# Substitutions in an antibody Fv against a YdhG-like domain-containing protein

The target is a YdhG-like domain-containing protein: MCQDQSMKTSIATSVDEYIAAQPEGLRPKLEQVRAAIRKAVPDAVEGIGYRMPGYKLHGKPMLYFAGFKEHYSLFAASGTFFAALEEELRGYELRKGTIHFRLDKPVPVKLIGRIAKLRAEGIAAARKKATQ

The starting Fv, with its heavy chain (HC) and light chain (LC) each numbered sequentially: VH: EVQLVQSGAEVKKPGASVKVSCKASGYTDTDAFTHWVRQAPGQGLEWIGYIFDYNGAYTYRRKFQGRVTMTADTSTSTVYMELSSLRSEDTAVYYCAREDSFDPIMPLLYWGQGTLVTVSS VL: DVQVTQSPSSLSASVGDRVTITCRSSQSVSWWNMEYFLSWYLHKPGKAPQLLIYETSDRASGVPDRFSGSGSGTDFTLTISSLQPEDFATYYCQQISSDGATFGQGTKVEIK

The predicted pose of the binder on its target:
């Protein structure tokens, strides 16, 4: 028996449902994040994982995002990829594959797309190594 | 440093309900999940579910779905877990536990002191 | 549902022994090639559980370096390199997944 959304008592089952449940100011920000990821990696499968919107590529977790009261975050879990983007990530709050974005700034869609592509390339490289 | 303080021990009869509170003091961050975990006598730790303090979104372990309800009151930094239709096997120490901040890796850094719930006729 | 199985269920060891506890998950726990939503907890009678290891191998603050974690995929290990009297406890692994969190059944370590 699924409980309806009347009291926000369950985890969303789709990214559409997740974003619709967010505060009005956050929704367009999250839609821009969603669009940037999908544009960068169109083959990624969208869904809900680990309680947040996420993307899998070839069955492997690729990238996740979530909205919060005062920020939104992108979860991209590789220190190697952070080194490749070190200059571009200056000024962002970073924590173990997590990037925090302020609500009072524009969504950095170009940066998010680059992060998604680097993550996808890492998954592809790991897949190639595993089959050799 | 965050401290989690739980409500006191309860004695209940089979068929009753119990509601345990978990109040955060010190630093409080609604961008985290509060988990509930129990331990029955002679048993291991059993995860019950979690609630996202910010918006009340929850996940319950299937075993408890239909008998457990979790709610959050951000104005008082308090989370509640209610377990209904109590049975003797629900006798346990109930813990709340919290992450430091939202992270998919979610180490449970802060733990409440535990609340003993005894279900006996 | 994710199943998490620890082994052994209990063990007895002397102070100074190397102790190894294993944890096997029914689902892979990889996240971004991080190894990864697997944590280890210590639990002593009358006390709340205490986080020892998170992200498979990262020690929580104040945890001595005799505790180490390793593993990947479905198989994970907690090692105590030189058992101390205060290490008598029950140890639990925990996996976070899309289905929530799952604790292993626990490993009781008895000191003799």
């Amino acid at each position: 028996m699924c409980q309806d959304q009347s009291m926000k008592t369950s985890i969303a089952t789709s990214v559409d449902e997740y974003i619709a449940a967010q505060p009005e100011g956050l929704r367009p920000k999250l839609e821009q994040v969603r669009a940037a990821i999908r544009k960068a990696v169109p083959d990624a499968v969208e869904g809900i994982g680990y309680r947040m919107p996420g993307y899998k590529l070839h069955g492997k977790p690729m990238l996740y995002f979530a909205g919060f009261k005062e920020h939104y975050s992108l979860f991209a879990a590789s220190g190697t990829f952070f080194a490749a983007l070190e200059e571009e990530l200056r000024g962002y709050e970073l924590r173990k594959g997590t990037i925090h974005f302020r609500l009072d700034k524009p969504v950095p869609v170009k940066l998010i797309g680059r992060i998604a592509k680097l993550r996808a390339e890492g998954i592809a490289a790991a897949r190639k190594k595993a089959t050799q | 440093e965050v401290q989690l303080v739980q409500s006191g021990a309860e004695v209940k009869k089979p068929g009753a309900s119990v509601k345990v509170s978990c109040k955060a003091s010190g630093y409080t961050d609604t961008d985290a999940f509060t988990h509930w975990v129990r331990q029955a006598p002679g048993q291991g730790l059993e995860w019950i579910g979690y609630i996202f303090d910010y918006n009340g979104a929850y996940t319950y372990r299937r075993k408890f779905q239909g008998r457990v309800t979790m709610t959050a009151d951000t104005s008082t930094s308090t989370v509640y877990m209610e377990l209904s239709s109590l049975r003797s096997e629900d006798t346990a120490v109930y813990y709340c536990a919290r992450e430091d901040s939202f992270d998919p890796i979610m180490p449970l850094l802060y733990w409440g002191q535990g609340t003993l719930v005894t279900v006996s006729s | 549902d994710v199943q998490v199985t620890q082994s052994p269920s209990s063990l007895s060891a002397s102070v100074g022994d190397r102790v190894t506890i294993t944890c096997r998950s029914s689902q892979s726990v990889s996240w971004w090639n991080m190894e990864y939503f697997l944590s280890w907890y210590l639990h002593k009678p009358g006390k709340a559980p205490q986080l020892l290891i998170y992200e498979t191998s990262d020690r929580a603050s104040g945890v001595p370096d005799r505790f180490s974690g390793s593993g990947s995929g479905t198989d994970f290990t907690l090692t105590i390199s030189s058992l101390q009297p205060e290490d008598f406890a029950t140890y639990y692994c925990q996996q976070i997944s899309s289905d929530g969190a799952t604790f292993g059944q626990g490993t009781k370590v008895e000191i003799k």

Nothing here is measured experimentally; all structures and binding effects are computational predictions.

## Design 1: LC Ser30Thr and LC Ser98Gly

Could LC Ser30Thr with LC Ser98Gly weaken the interaction with the target?

Unlikely; predicted binding stays similar. One substitution adds a methyl group in CDR-L1, and the other removes a side chain in CDR-L3. Neither this design nor the start settles into a reliable position on the target, so there are no contacts to compare. The start remains the running best.

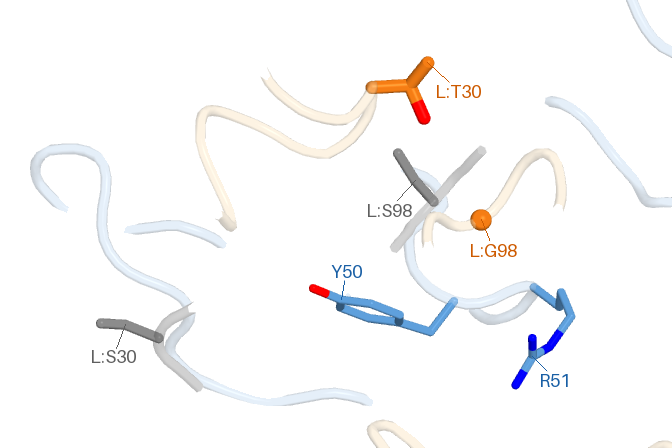
LC Ser98Gly and LC Ser30Thr with target Tyr50 and Arg51, showing old side chains in gray, new ones in orange and target residues in blue. These views use one predicted model apiece and draw its polar contacts as dashes; the discussion ignores those that don't recur across predictions.

## Design 2: HC Tyr58Leu and LC Ser98Thr

Following HC Tyr58Leu and LC Ser98Thr, how does binding compare with the running best?

It is predicted to be worse, and both are dropped. CDR-H2 loses an aromatic ring and its hydroxyl, while CDR-L3 gains a branched side chain. The binding mode is still uncertain, so contacts cannot explain the decline.

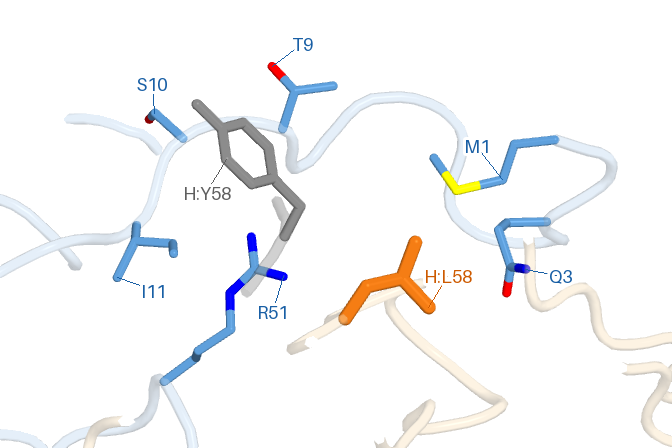
HC Tyr58Leu with target residues including Thr9, Ser10, Ile11 and Arg51.

## Design 3: HC Phe33Tyr and HC Tyr54Arg

Does the HC Phe33Tyr, HC Tyr54Arg variant bind the target less well than the running best?

No, it is predicted to bind better, and a defined complex emerges. HC Tyr33 in CDR-H1 lies against target Arg51, and HC Arg54 in CDR-H2 rests on target Pro23. Tyrosine's polar aromatic side chain is a plausible partner for arginine, but the gain cannot be assigned to either substitution alone. Both enter the running best.

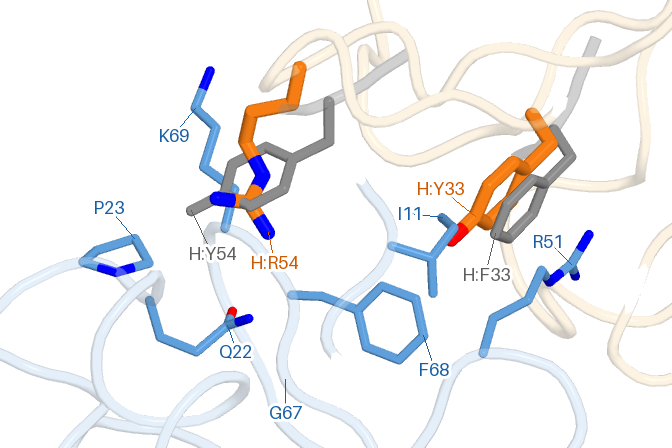
HC Tyr54Arg and HC Phe33Tyr with target residues including Pro23, Arg51, Phe68 and Lys69.

## Design 4: HC Thr59Asn and LC Gly100Leu

Could HC Thr59Asn with LC Gly100Leu weaken the interaction?

Yes, the prediction is weaker binding, so neither is kept. HC Thr59 in CDR-H2 touches target Met7 and Thr9 and hydrogen-bonds to the latter, whereas asparagine holds no lasting contact. The binder shifts, and HC Tyr58 trades its hold on target Ser10 for contacts with Met7 and Lys8. Threonine's compact shape may keep these segments aligned. LC position 100 in CDR-L3 has no stable contact in either form, though leucine's bulk could act indirectly.

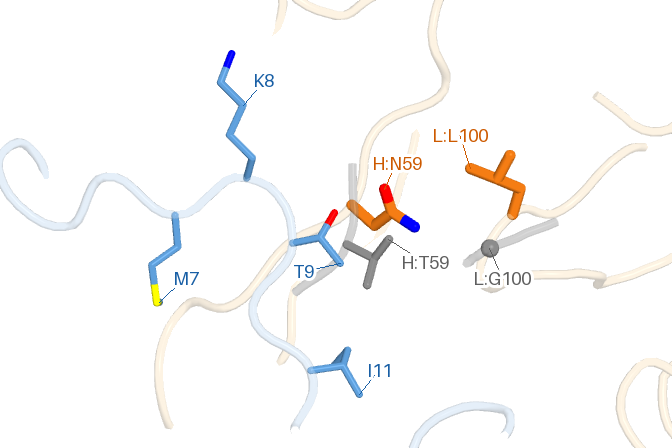
HC Thr59Asn and LC Gly100Leu with target Met7, Lys8, Thr9 and Ile11.

## Design 5: HC Tyr33Phe and HC Tyr58Thr

After HC Tyr33Phe and HC Tyr58Thr, how does the binder compare with the running best?

Its computed binding is far worse, and it can no longer be placed reliably. In the running best, HC Tyr33 meets target Arg51, while HC Tyr58 lies along target Lys8, Thr9 and Ser10 and hydrogen-bonds through its backbone. Threonine could in principle make those bonds, but it lacks the broad ring that may steady them. The hydroxyl lost at HC position 33 could also matter. Both substitutions are discarded.

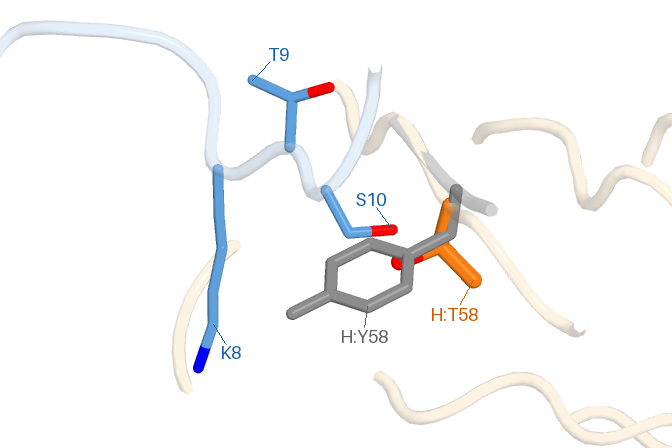
HC Tyr58Thr, overlaid on the earlier design's pose, with target Lys8, Thr9 and Ser10.

## Design 6: HC Asp100Gln

Does the HC Asp100Gln variant bind less well than the running best?

No, it is predicted to bind far better and becomes the running best. The CDR-H3 aspartate only grazes target Arg95, and glutamine has no persistent contact, so the benefit appears indirect. As the binder repositions, HC Phe102 leaves target Glu93 for Met52 and Phe68, and HC Tyr50 hydrogen-bonds to target Arg51. HC Glu99 loses its salt bridge to that arginine, and HC Arg54 leaves target Pro23. Removing the charge may let the loop seat its phenylalanine among more suitable, hydrophobic neighbors.

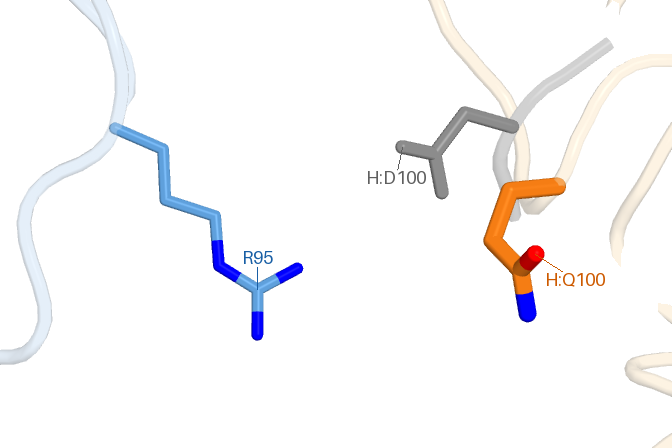
HC Asp100Gln with target Arg95.

## Design 7: HC Tyr58Ala and LC Ser97Arg

Could HC Tyr58Ala with LC Ser97Arg weaken the interaction?

Yes, it is expected to weaken greatly, and no dependable binding mode remains. Alanine removes the ring lying along target Lys8 to Ser10. Arginine puts bulk and positive charge where LC Ser97 brushes target Tyr50 and Arg51, and might repel the latter. Either could be responsible, and neither is kept.

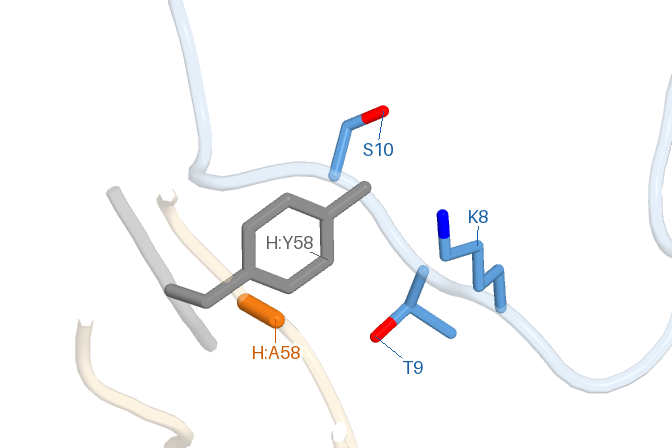
HC Tyr58Ala with target Lys8, Thr9 and Ser10.

## Design 8: HC Phe102Tyr and LC Trp31Asn

Following HC Phe102Tyr and LC Trp31Asn, how does binding compare with the running best?

It is modelled as far worse, so the running best stands. HC Phe102 nestles among target Met52, Phe68 and Phe75, but in the shifted complex tyrosine meets target His100 instead. In CDR-L1, LC Trp31 leans on target Tyr50, which asparagine scarcely reaches. A hydroxyl may be unwelcome in the hydrophobic patch, and the smaller LC residue offers less packing surface. Their shares of the loss cannot be separated.

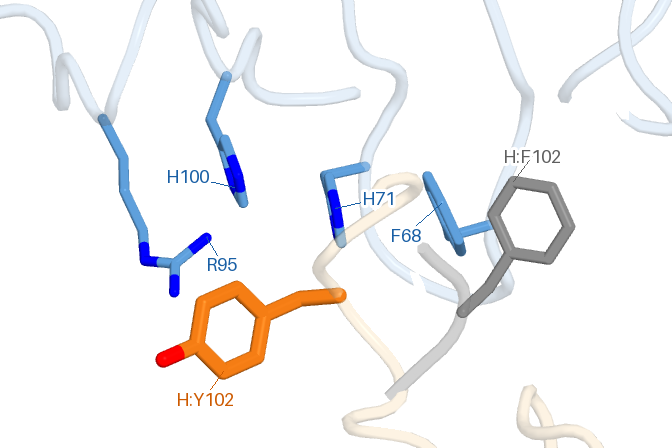
HC Phe102Tyr, with the old binder overlaid on the new pose, and target Phe68, His71, Arg95 and His100.

## Design 9: LC Ser97His and LC Ser98Asn

Does the LC Ser97His, LC Ser98Asn variant bind less well than the running best?

No, it is predicted to bind about as well. LC His97 remains marginal, just touching target Arg51. LC Asn98 replaces serine's packing against target Tyr50 with a hydrogen bond to that residue's backbone, and LC Trp31 picks up target Met52. These exchanges seem to balance, and the pair is not carried forward.

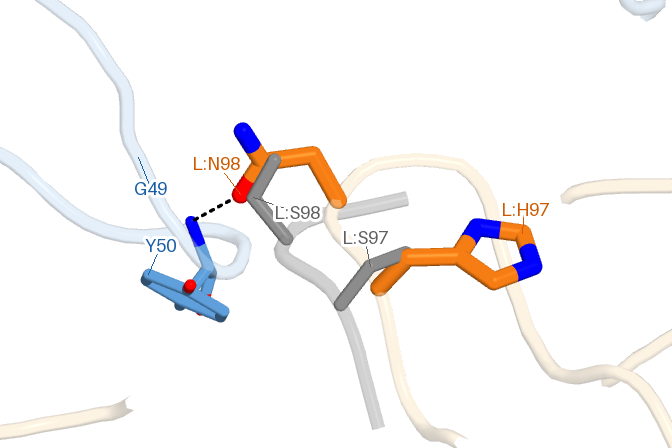
LC Ser98Asn and LC Ser97His with target Gly49 and Tyr50.

## Design 10: LC Asp99Thr

Could LC Asp99Thr weaken the interaction?

Yes, predicted binding falls sharply, and the binder's placement becomes uncertain. This CDR-L3 aspartate only skims target Met7, too little to explain the loss. Its charge or shape may support the loop's conformation. The aspartate stays.

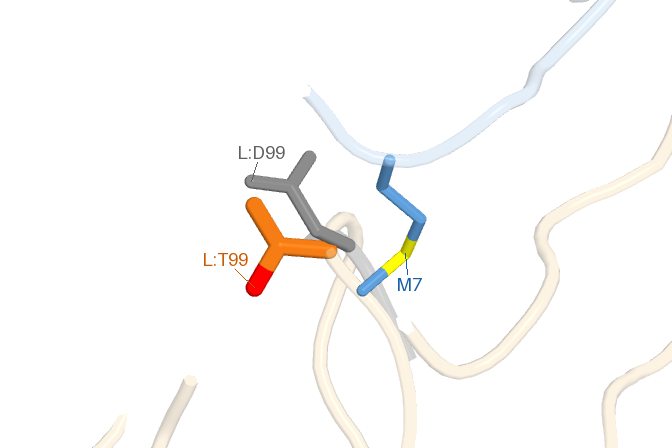
LC Asp99Thr, overlaid on the earlier design's pose, with target Met7.

## Design 11: HC Asp31Lys and HC Asp103Asn

With HC Asp31Lys and HC Asp103Asn, how does the binder compare with the running best?

It is predicted to bind far worse, and both are dropped. HC Asp31 in CDR-H1 sits against target Phe68 and hydrogen-bonds to the backbone of target Lys69. Lysine, longer and oppositely charged, makes only glancing contact with target Ala21. The binder moves, losing hydrogen bonds from HC Tyr50, HC Tyr58 and HC Thr59. HC position 103 brushes target Arg51 either way, which makes lysine the likelier cause, though an effect on CDR-H3 is not excluded.

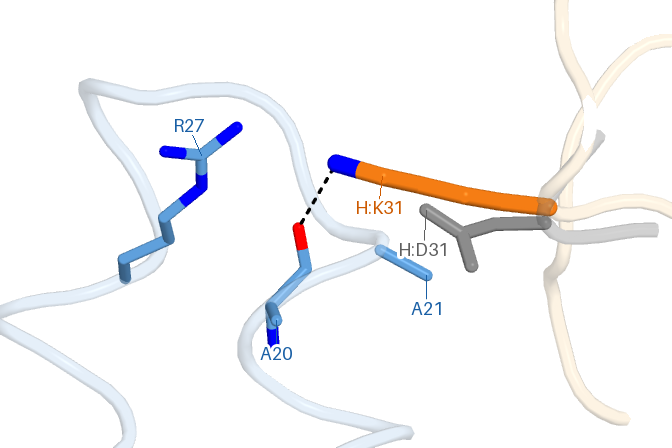
HC Asp31Lys, with the old binder overlaid on the new pose, and target Ala20, Ala21 and Arg27.

## Design 12: LC Leu38Ala and LC Gly100Asn

Does the LC Leu38Ala, LC Gly100Asn variant bind less well than the running best?

No, its computed binding is better, and both join the running best. Neither position holds a steady contact before or after, but LC Trp31 gains packing against target Lys56. A smaller residue in CDR-L1 or a less flexible one in CDR-L3 may adjust how the loops are presented. The contacts do not reveal which matters.

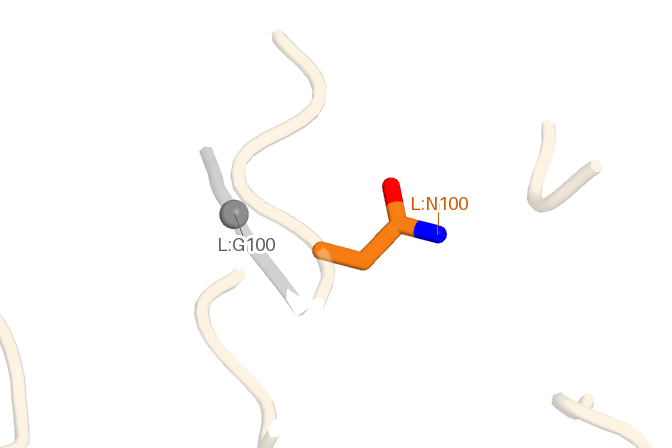
LC Gly100Asn, with no target residue near enough to be drawn.

## Design 13: HC Phe102His

Could HC Phe102His weaken the interaction?

Yes, the predicted loss is large, so phenylalanine stays. Histidine keeps target Phe68 and reaches His71, but gives up Met52 and Phe75. HC Pro104 also loses its backbone hydrogen bond to target Arg51, and HC Arg54 parts from target Lys69. This lone substitution suggests that the patch needs a nonpolar ring, which also fits the tyrosine result in design 8.

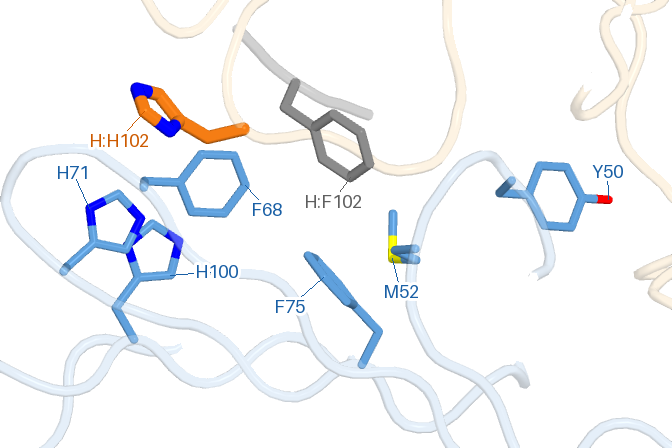
HC Phe102His with target residues including Met52, Phe68, His71 and Phe75.

## Design 14: HC Met106Ile and LC Asp99Asn

Following HC Met106Ile and LC Asp99Asn, how does binding compare with the running best?

It is expected to be far worse, and neither is kept. HC Met106 in CDR-H3 reaches target Arg51, a contact that the shorter, branched isoleucine does not sustain. HC Phe102 loses target Phe75, and HC Pro104 loses target Tyr50. New contacts, including a salt bridge from HC Glu99 to target Arg51, do not compensate. LC position 99 has no stable contact in either form, yet design 10 shows it is sensitive, so isoleucine cannot take all the blame with certainty.

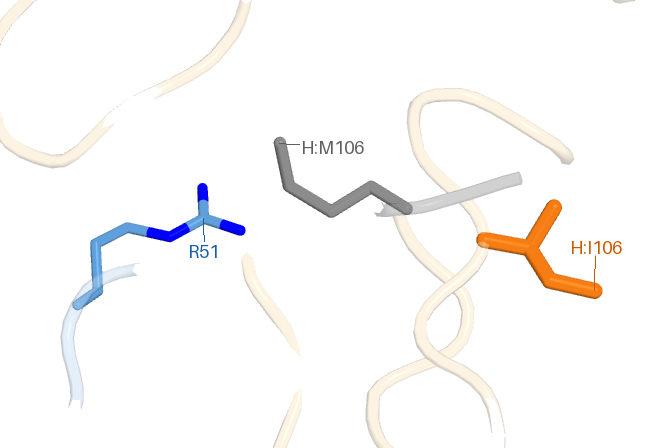
HC Met106Ile with target Arg51.

## Design 15: HC Ala57Ile

Does the HC Ala57Ile variant bind less well than the running best?

No, predicted binding is comparable. The CDR-H2 alanine lightly touches target Ser10 and Ile11, while isoleucine packs against Ile11. The added hydrophobic contact brings no clear benefit, and the running best is unchanged.

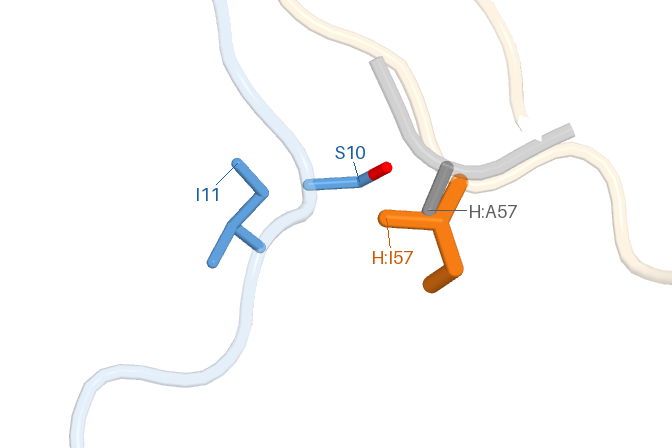
HC Ala57Ile with target Ser10 and Ile11.

## The overall best design

Design 12 is the best, with a confidently modelled interface and far better predicted binding than the start. It carries HC Phe33Tyr, HC Tyr54Arg, HC Asp100Gln, LC Leu38Ala and LC Gly100Asn.

Its sequence: VH: EVQLVQSGAEVKKPGASVKVSCKASGYTDTDAYTHWVRQAPGQGLEWIGYIFDRNGAYTYRRKFQGRVTMTADTSTSTVYMELSSLRSEDTAVYYCAREQSFDPIMPLLYWGQGTLVTVSS VL: DVQVTQSPSSLSASVGDRVTITCRSSQSVSWWNMEYFASWYLHKPGKAPQLLIYETSDRASGVPDRFSGSGSGTDFTLTISSLQPEDFATYYCQQISSDNATFGQGTKVEIK

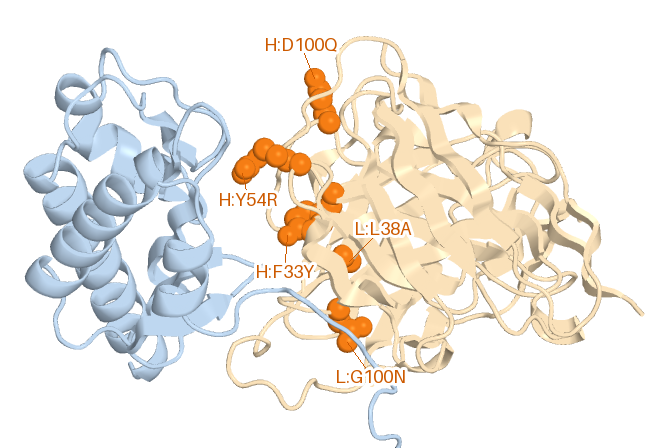
The whole final complex, with the target in pale blue, the binder in pale orange and side chains that differ from the start as orange spheres.

## What this target wants from a binder

The predictions favor a nonpolar ring, HC Phe102, against target Met52, Phe68 and Phe75, helped indirectly by glutamine over aspartate at HC position 100. They surround target Arg51 with the rings of HC Tyr33 and HC Tyr50, the flexible HC Met106 and the backbone of HC Pro104. Aromatic HC Tyr58, compact HC Thr59 and HC Tyr60 hold target residues 7 to 10 through packing and hydrogen bonds, while the short, acidic HC Asp31 bonds to the backbone of target Lys69.

On the light chain, the modelled interface uses large aromatics: LC Trp31 meets target Val45 and Lys56, and LC Trp32 spreads across the neighboring strands. Acidic LC Glu55 and LC Asp58 pair with target Lys96, although these two and LC Trp32 are untested by substitution.

The predictions argue most directly against histidine at HC position 102 and threonine at LC position 99. Paired substitutions also caution against shrinking HC Tyr58 or LC Trp31, reversing the charge of HC Asp31, or replacing HC Thr59 or HC Met106. A salt bridge from HC Glu99 to target Arg51 is no goal in itself, since it reappears in several designs with much weaker predicted binding. The predictions favor keeping the hydrophobic patch covered and the backbone pairing intact, with equal care for loop residues that hardly touch the target.